Designing a minibinder against a DUF985 domain-containing protein

The target was a DUF985 domain-containing protein, possibly represented here by a single domain. Its binding site brought together aromatic side chains and prolines from strands, loops and a short helix, with polar residues alongside.

Target sequence: MTALTAQDVIAQLGLQPHPEGGHFRETFRDERRTPDGRSVSTAIYFLLAAGEASHWHRVDATEIWHWHAGAPLELRIALNDAGPIETRILSPDIVRGEEPQCVVPHGAWQAARSLGDWTLVGCTVAPGFEFAGFELAAPGWSPG

Starting minibinder, 63 residues: MSELFNQLTPEQKEFVREMRAHFKKNGAPKTMQEFIEFYQEMEKEGILSGLSLGELPIYAKAQ

Modelled complex:
Amino acid sequence: MTALTAQDVIAQLGLQPHPEGGHFRETFRDERRTPDGRSVSTAIYFLLAAGEASHWHRVDATEIWHWHAGAPLELRIALNDAGPIETRILSPDIVRGEEPQCVVPHGAWQAARSLGDWTLVGCTVAPGFEFAGFELAAPGWSPG
Amino acid sequence: MSELFNQLTPEQKEFVREMRAHFKKNGAPKTMQEFIEFYQEMEKEGILSGLSLGELPIYAKAQ
């Protein structure tokens, strides 16, 4: 049996390209609402292959990245436009002190890349993701 | 028009104009999937010929 490729995972899970980079599919949108009418939480599958990046972006809610499969993932976070940039490694290697889960605070800039052929993660957002609260940085921009 | 808008290609400028018109008429999409469906409809109609999803100037959506 040959190893799974990024394309195998994309096909199996029905993922589609994301404007920030990589491939995704929304798997959950809670029918329960906050008092202002926003979904209380959402979840997606998100895949990054070698050579792809999740470009710098931010959302107006807390986001949690959950490692699921593949290579470790580098997640970069900046609380402010000026930085500093903090780097986290998401991986299943808890014996070596790495964690498969990372919280990105509300409104923080984030970017990511796979450290191998591909990485599959889950991303949960609470309160639930809304397009109006999504900000993708212009090409070439980074905190600092 | 913003300086960022002025730096866009003609195809990207057309996308921003269509996006603004669509959002004004129908409301902004709530989900990323709804935004992608808007893009796919524009591509299907021939309005956004030549732009891939990754080339969309989403960073200019507030212009």

In the starting model, binder helix 3 and the preceding loop covered target Pro19, Phe24, Phe129, Phe131 and Phe134 and reached Gln16 and Arg29. Binder helix 4 met target Pro17 to Pro19, Phe131, and Ala137 to Pro139. All structures and outcomes came from computer prediction, and none was measured. Each variant was made from, and compared with, the current lead, meaning the best design up to that point.

1. The variant L53Q+Y59L ranked far worse than the starting design. In binder helix 4, Leu53 had rested against target Pro17, His18 and Pro19, and Tyr59 against target Ala137, Ala138 and Pro139. The variant could not be placed reliably on the target. A polar glutamine may have suited the proline rings poorly, or the tyrosine ring may have been missed, but the pair left these possibilities unresolved.

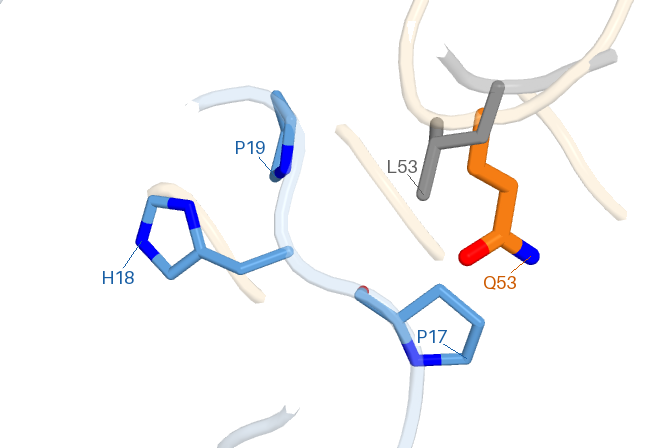
Binder L53Q beside target Pro17, His18 and Pro19, with the old side chain in gray, the new one in orange and target residues in blue. Each close-up shows one of several predicted models, with close polar atoms joined by dashes; the text counts only contacts that most of the models share.

2. T31L was predicted to weaken binding. Binder Thr31, in the loop just before helix 3, touched target Arg29, and leucine did the same. The replacement traded a small hydroxyl-bearing side chain for a larger nonpolar one, but the contacts did not explain the decline.

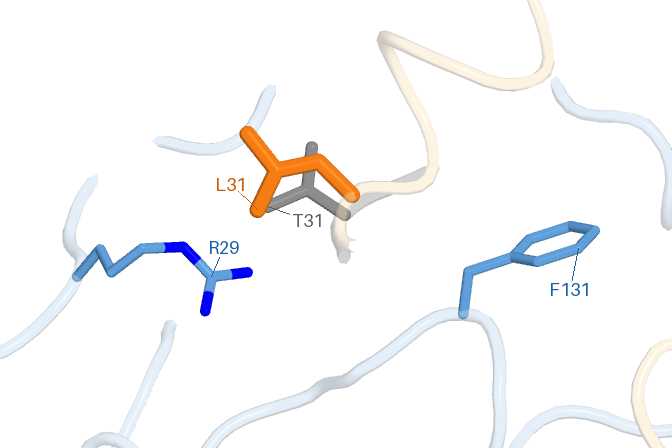
Binder T31L with target Arg29 and Phe131.

3. T31I+Q33N came out far behind in the prediction. Binder Thr31 had met target Arg29, while Gln33 in helix 3 had formed a hydrogen bond with target Gln16. No dependable arrangement emerged for the variant. Asparagine keeps the amide but is one carbon shorter, so it may have fallen short of its partner, although the isoleucine could also have contributed.

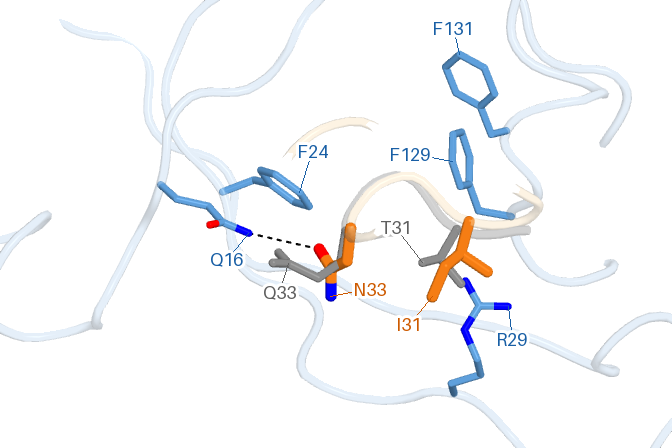
Binder T31I+Q33N near target Gln16, Phe24, Arg29, Phe129 and Phe131.

4. With I58V, the design ranked worse. Binder Ile58 in helix 4 lay against target Pro19, and the valine, a methyl group smaller, touched Phe134 and Leu136 as well. The contacts offered no clear reason for the loss: reaching more of the target did not guarantee a better fit.

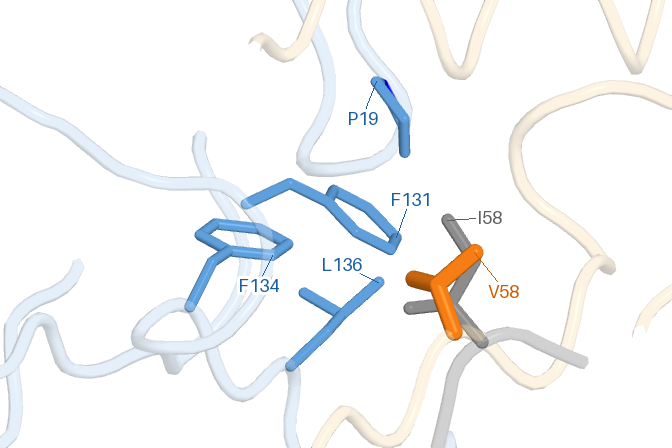
Binder I58V among target Pro19, Phe131, Phe134 and Leu136.

5. K30V+Q33H was predicted to weaken binding greatly. The backbone of binder Lys30, in the loop, had been hydrogen-bonded to the backbone of target Phe131, and binder Gln33 had bonded to target Gln16. The variant's position was uncertain. Valine can make the same backbone bond, but its branching may have altered the loop, and histidine may have lacked the reach and flexibility of glutamine.

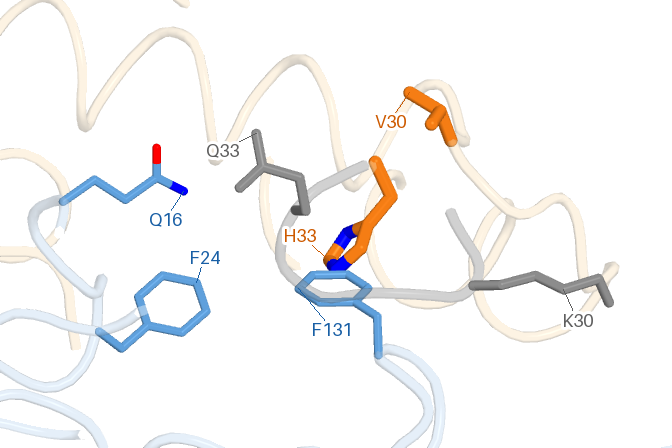
Binder K30V+Q33H overlaid on the earlier pose, with target Gln16, Phe24 and Phe131.

6. The pair Q33R+Y39L ranked far worse. Both replacements fell in binder helix 3, where Gln33 had bonded to target Gln16 and Tyr39 had made no lasting contact. The prediction gave no trustworthy complex. A long, charged arginine could have disturbed the amide pairing, while losing the tyrosine could have affected the binder's own packing.

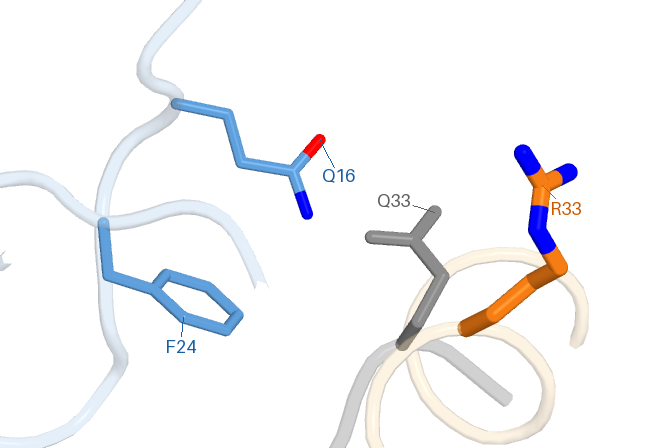
Binder Q33R overlaid on the earlier pose, beside target Gln16 and Phe24.

7. M32E put the design far behind in the prediction. Binder Met32, at the start of helix 3, had nestled among target His18, Pro19, Phe24, Phe129, Phe131 and Phe134. With glutamate there, the binder had no well-defined placement. Methionine is flexible and nonpolar and fits well between aromatic rings, so the likely cost was burying a charged carboxylate that would otherwise be surrounded by water.

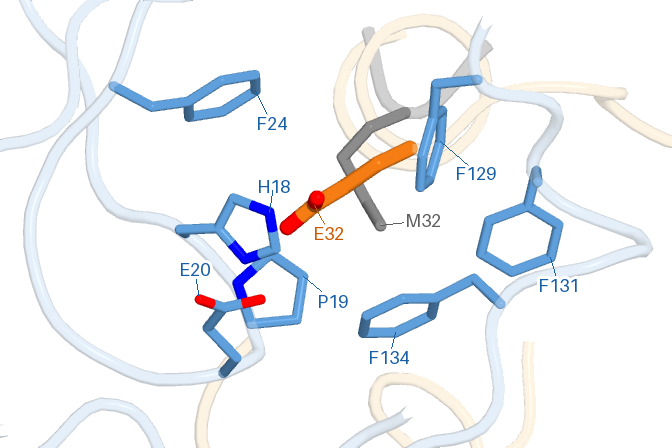
Binder M32E overlaid on the earlier pose, amid target residues including Pro19, Phe24, Phe129, Phe131 and Phe134.

8. For P29W+I36L, much weaker binding was predicted. Binder Pro29 in the loop had leaned on target Phe131, and Ile36 in helix 3 on target Phe24. The new model was too uncertain to assign contacts. Tryptophan adds bulk and removes proline's backbone constraint, while leucine shifts a branch point, and either could have spoiled a close fit. The starting design remained the current lead.

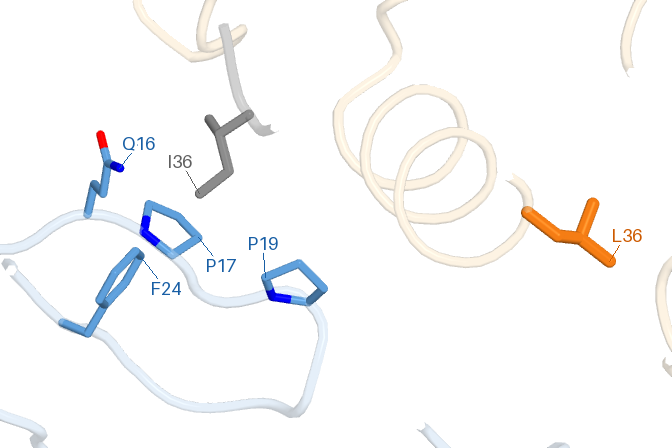
Binder I36L overlaid on the earlier pose, with target Gln16, Pro17, Pro19 and Phe24.

9. P57V ranked better and became the current lead. Binder Pro57 in helix 4 had no consistent partner on the target, whereas valine settled against target Pro19, Phe131 and Phe134. Binder Lys61 also gained hydrogen bonds to the backbone of target Phe131, Ala132 and Phe134. In exchange, binder Met32 and Leu53 lost touch with target His18, and binder Phe35 with target Pro19. Valine probably helped by covering nonpolar surface, and removing proline may have let the helix adjust to bring Lys61 into range.

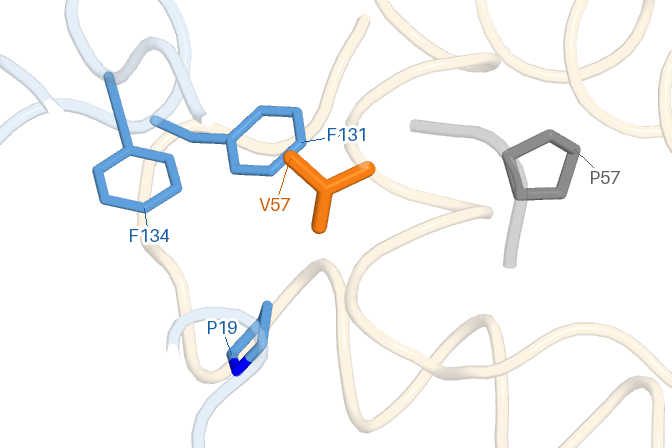
Binder P57V, with the two binders superimposed, next to target Pro19, Phe131 and Phe134.

10. Q33R+Q40F came out behind the new lead in the prediction. In binder helix 3, position 33 exchanged its hydrogen bond to target Gln16 for a glancing contact with Glu26. Binder position 40, which had only brushed target Gln16, now set a ring against Pro17. Binder Ile36 also lost contact with target Gln16, and binder Lys61 its bond to target Ala132. The added nonpolar contact apparently did not repay these losses.

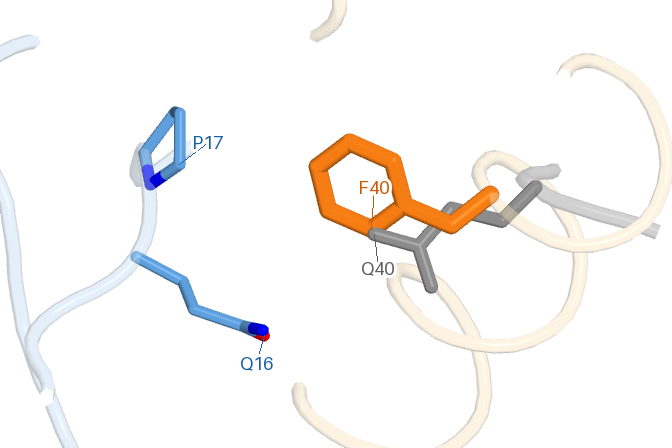
Binder Q40F beside target Gln16 and Pro17.

11. Weaker binding was predicted for L4Y+F35H. In binder helix 1, Leu4 had touched target Ala138, and tyrosine met Pro139 instead. In helix 3, histidine kept the contact that Phe35 had made with target Phe131, while neighbouring Ile36 lost touch with target Gln16. The more polar histidine may have been a poorer partner for a phenyl ring, but its effect was not separated from that of Tyr4.

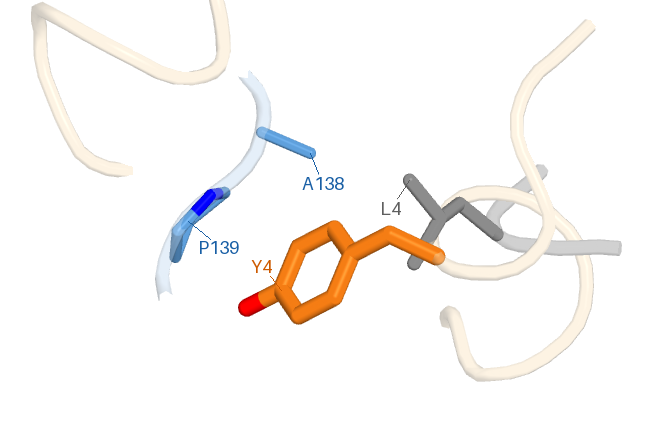
Binder L4Y with target Ala138 and Pro139.

12. P29Q+Q33T ranked far worse than the current lead. The binder gave up the proline ring that had met target Phe131 and the amide that had bonded to target Gln16, and no reliable docking resulted. A looser, more polar loop and the short reach of threonine were both plausible causes.

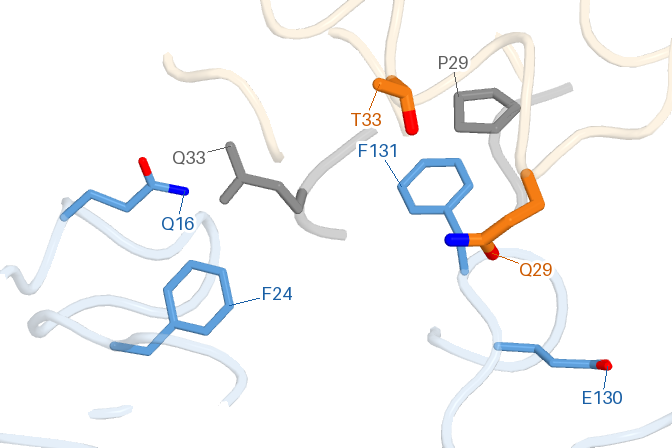
Binder P29Q+Q33T overlaid on the earlier pose, with target Gln16, Phe24, Glu130 and Phe131.

13. The single replacement K61M was predicted to weaken binding. At this position in binder helix 4, methionine still lay against target Phe131, and binder Ala60 joined it there. However, the hydrogen bonds to the backbone of target Phe131, Ala132 and Phe134 disappeared. Methionine resembles the nonpolar stem of lysine but cannot donate to backbone carbonyls, which suggested that the ammonium tip mattered.

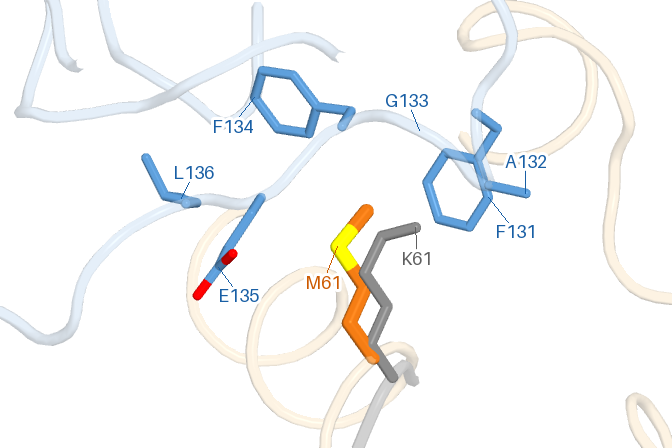
Binder K61M alongside the target stretch from Phe131 to Leu136.

14. T31Y ranked about level with the current lead and was not kept. Like threonine, the tyrosine in the binder loop rested on target Arg29. Binder Leu53 regained target His18, but binder Lys61 lost its bond to target Ala132, and binder Lys30 came near the likewise positive target Arg33. These shifts may have cancelled out. Since leucine had fared worse here in an earlier background, size alone did not seem to govern this position.

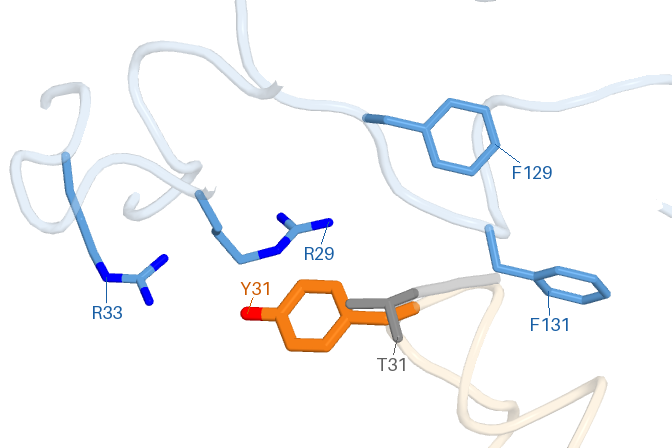
Binder T31Y near target Arg29, Arg33, Phe129 and Phe131.

15. A28L came out ahead in the prediction and was carried forward with P57V. Binder Ala28, in the loop, had made no persistent contact, whereas leucine reached target Phe131 and Ala132. The longer nonpolar side chain probably shielded more of this hydrophobic patch from water, and it did so without displacing other contacts.

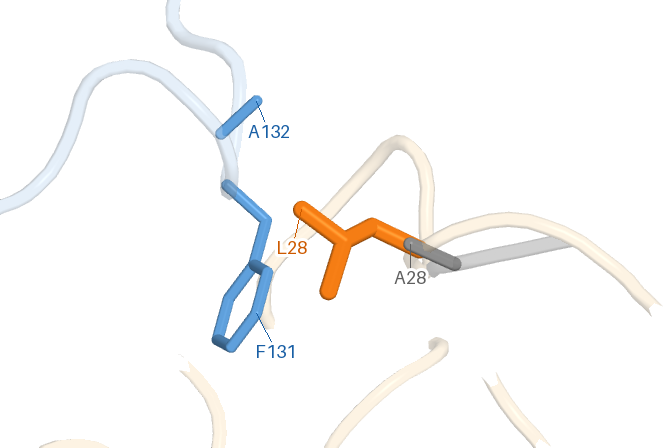
Binder A28L beside target Phe131 and Ala132.

16. A large drop in binding strength was predicted for M32E+V57F. Binder Met32 and Val57 had shared target Pro19, Phe131 and Phe134, with Met32 also reaching Phe24 and Phe129. The variant found no convincing position on the target. Glutamate alone had already been very damaging in variant 7 and could account for this result, so the effect of a bulkier residue at position 57 remained unknown.

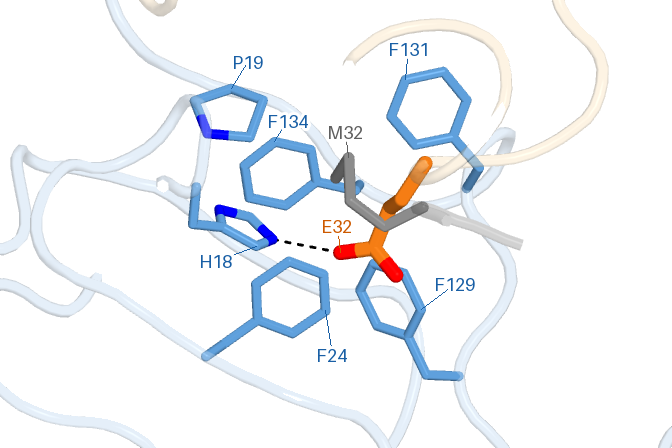
Binder M32E among target His18, Pro19, Phe24, Phe129, Phe131 and Phe134.

17. L48V left the ranking essentially unchanged, and the current lead stood. Neither leucine nor valine in this binder loop engaged the target consistently, so a modest change between nonpolar side chains presumably had little influence on the interface.

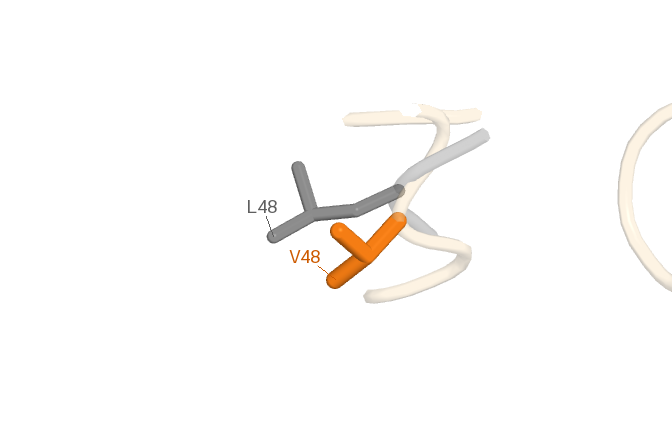
Binder L48V, with no target residue near enough to be drawn.

18. Y39V+Y59L ranked better, and both replacements were kept. Neither binder position, 39 in helix 3 or 59 in helix 4, held a stable target contact in the current lead or in the variant, as Tyr59 had already lost its original partners. Elsewhere, binder Ile36 lost touch with target Gln16, so the contacts did not explain the gain. A change in the binder's own packing was possible, but neither replacement could be credited alone. Y59L had also appeared in variant 1, a reminder that a poor result for a pair need not rule out each member in another setting.

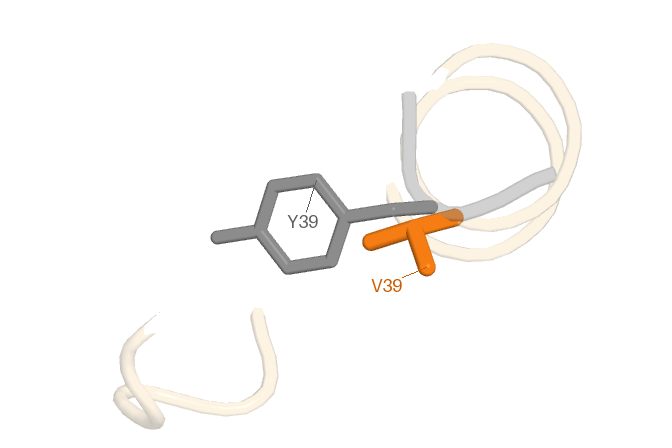
Binder Y39V, with no target residue within drawing range.

The best design overall was variant 18, which carried A28L+Y39V+P57V+Y59L. It ranked far better than the starting design, and its interface was predicted with confidence.

Final sequence: MSELFNQLTPEQKEFVREMRAHFKKNGLPKTMQEFIEFVQEMEKEGILSGLSLGELVILAKAQ

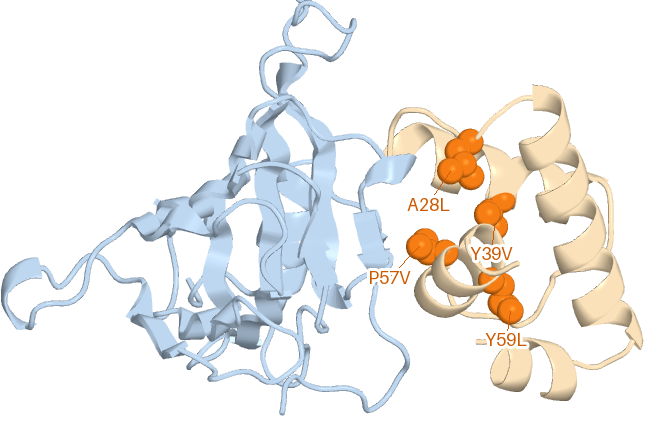
The whole final complex, with the target in pale blue, the binder in pale orange and the side chains that differ from the start as orange spheres.

Against this target, the predictions favored nonpolar coverage of the patch formed by Pro19, Phe24, Phe129, Phe131 and Phe134. The flexible binder Met32 sat at its centre, supported by Pro29, Phe35, Ile36 and Leu53. The gains traceable to single replacements extended that coverage, with a compact valine at binder position 57 and a longer leucine at 28. Isoleucine was preferred to valine at 58, and in the final model it lay against target Leu136.

Around this patch, the predictions favored specific hydrogen bonds. The clearest case was binder Lys61, which donated to the target backbone at Phe131, Ala132 and Phe134. The best design also kept the backbone bond from binder Lys30 to target Phe131 and the bond from binder Gln33 to target Gln16. Every variant that replaced Gln33 fell behind, although each carried a second replacement. Valine at binder position 39 and leucine at 59 were favored as a pair, without direct contact.

The predictions argued most directly against a negative charge at binder position 32 and against removing the hydrogen-bond donor at 61. They also disfavored leucine at 31, where threonine or tyrosine served. On the weaker evidence of paired replacements, they discouraged replacing Pro29 or making Phe35 or Leu53 more polar.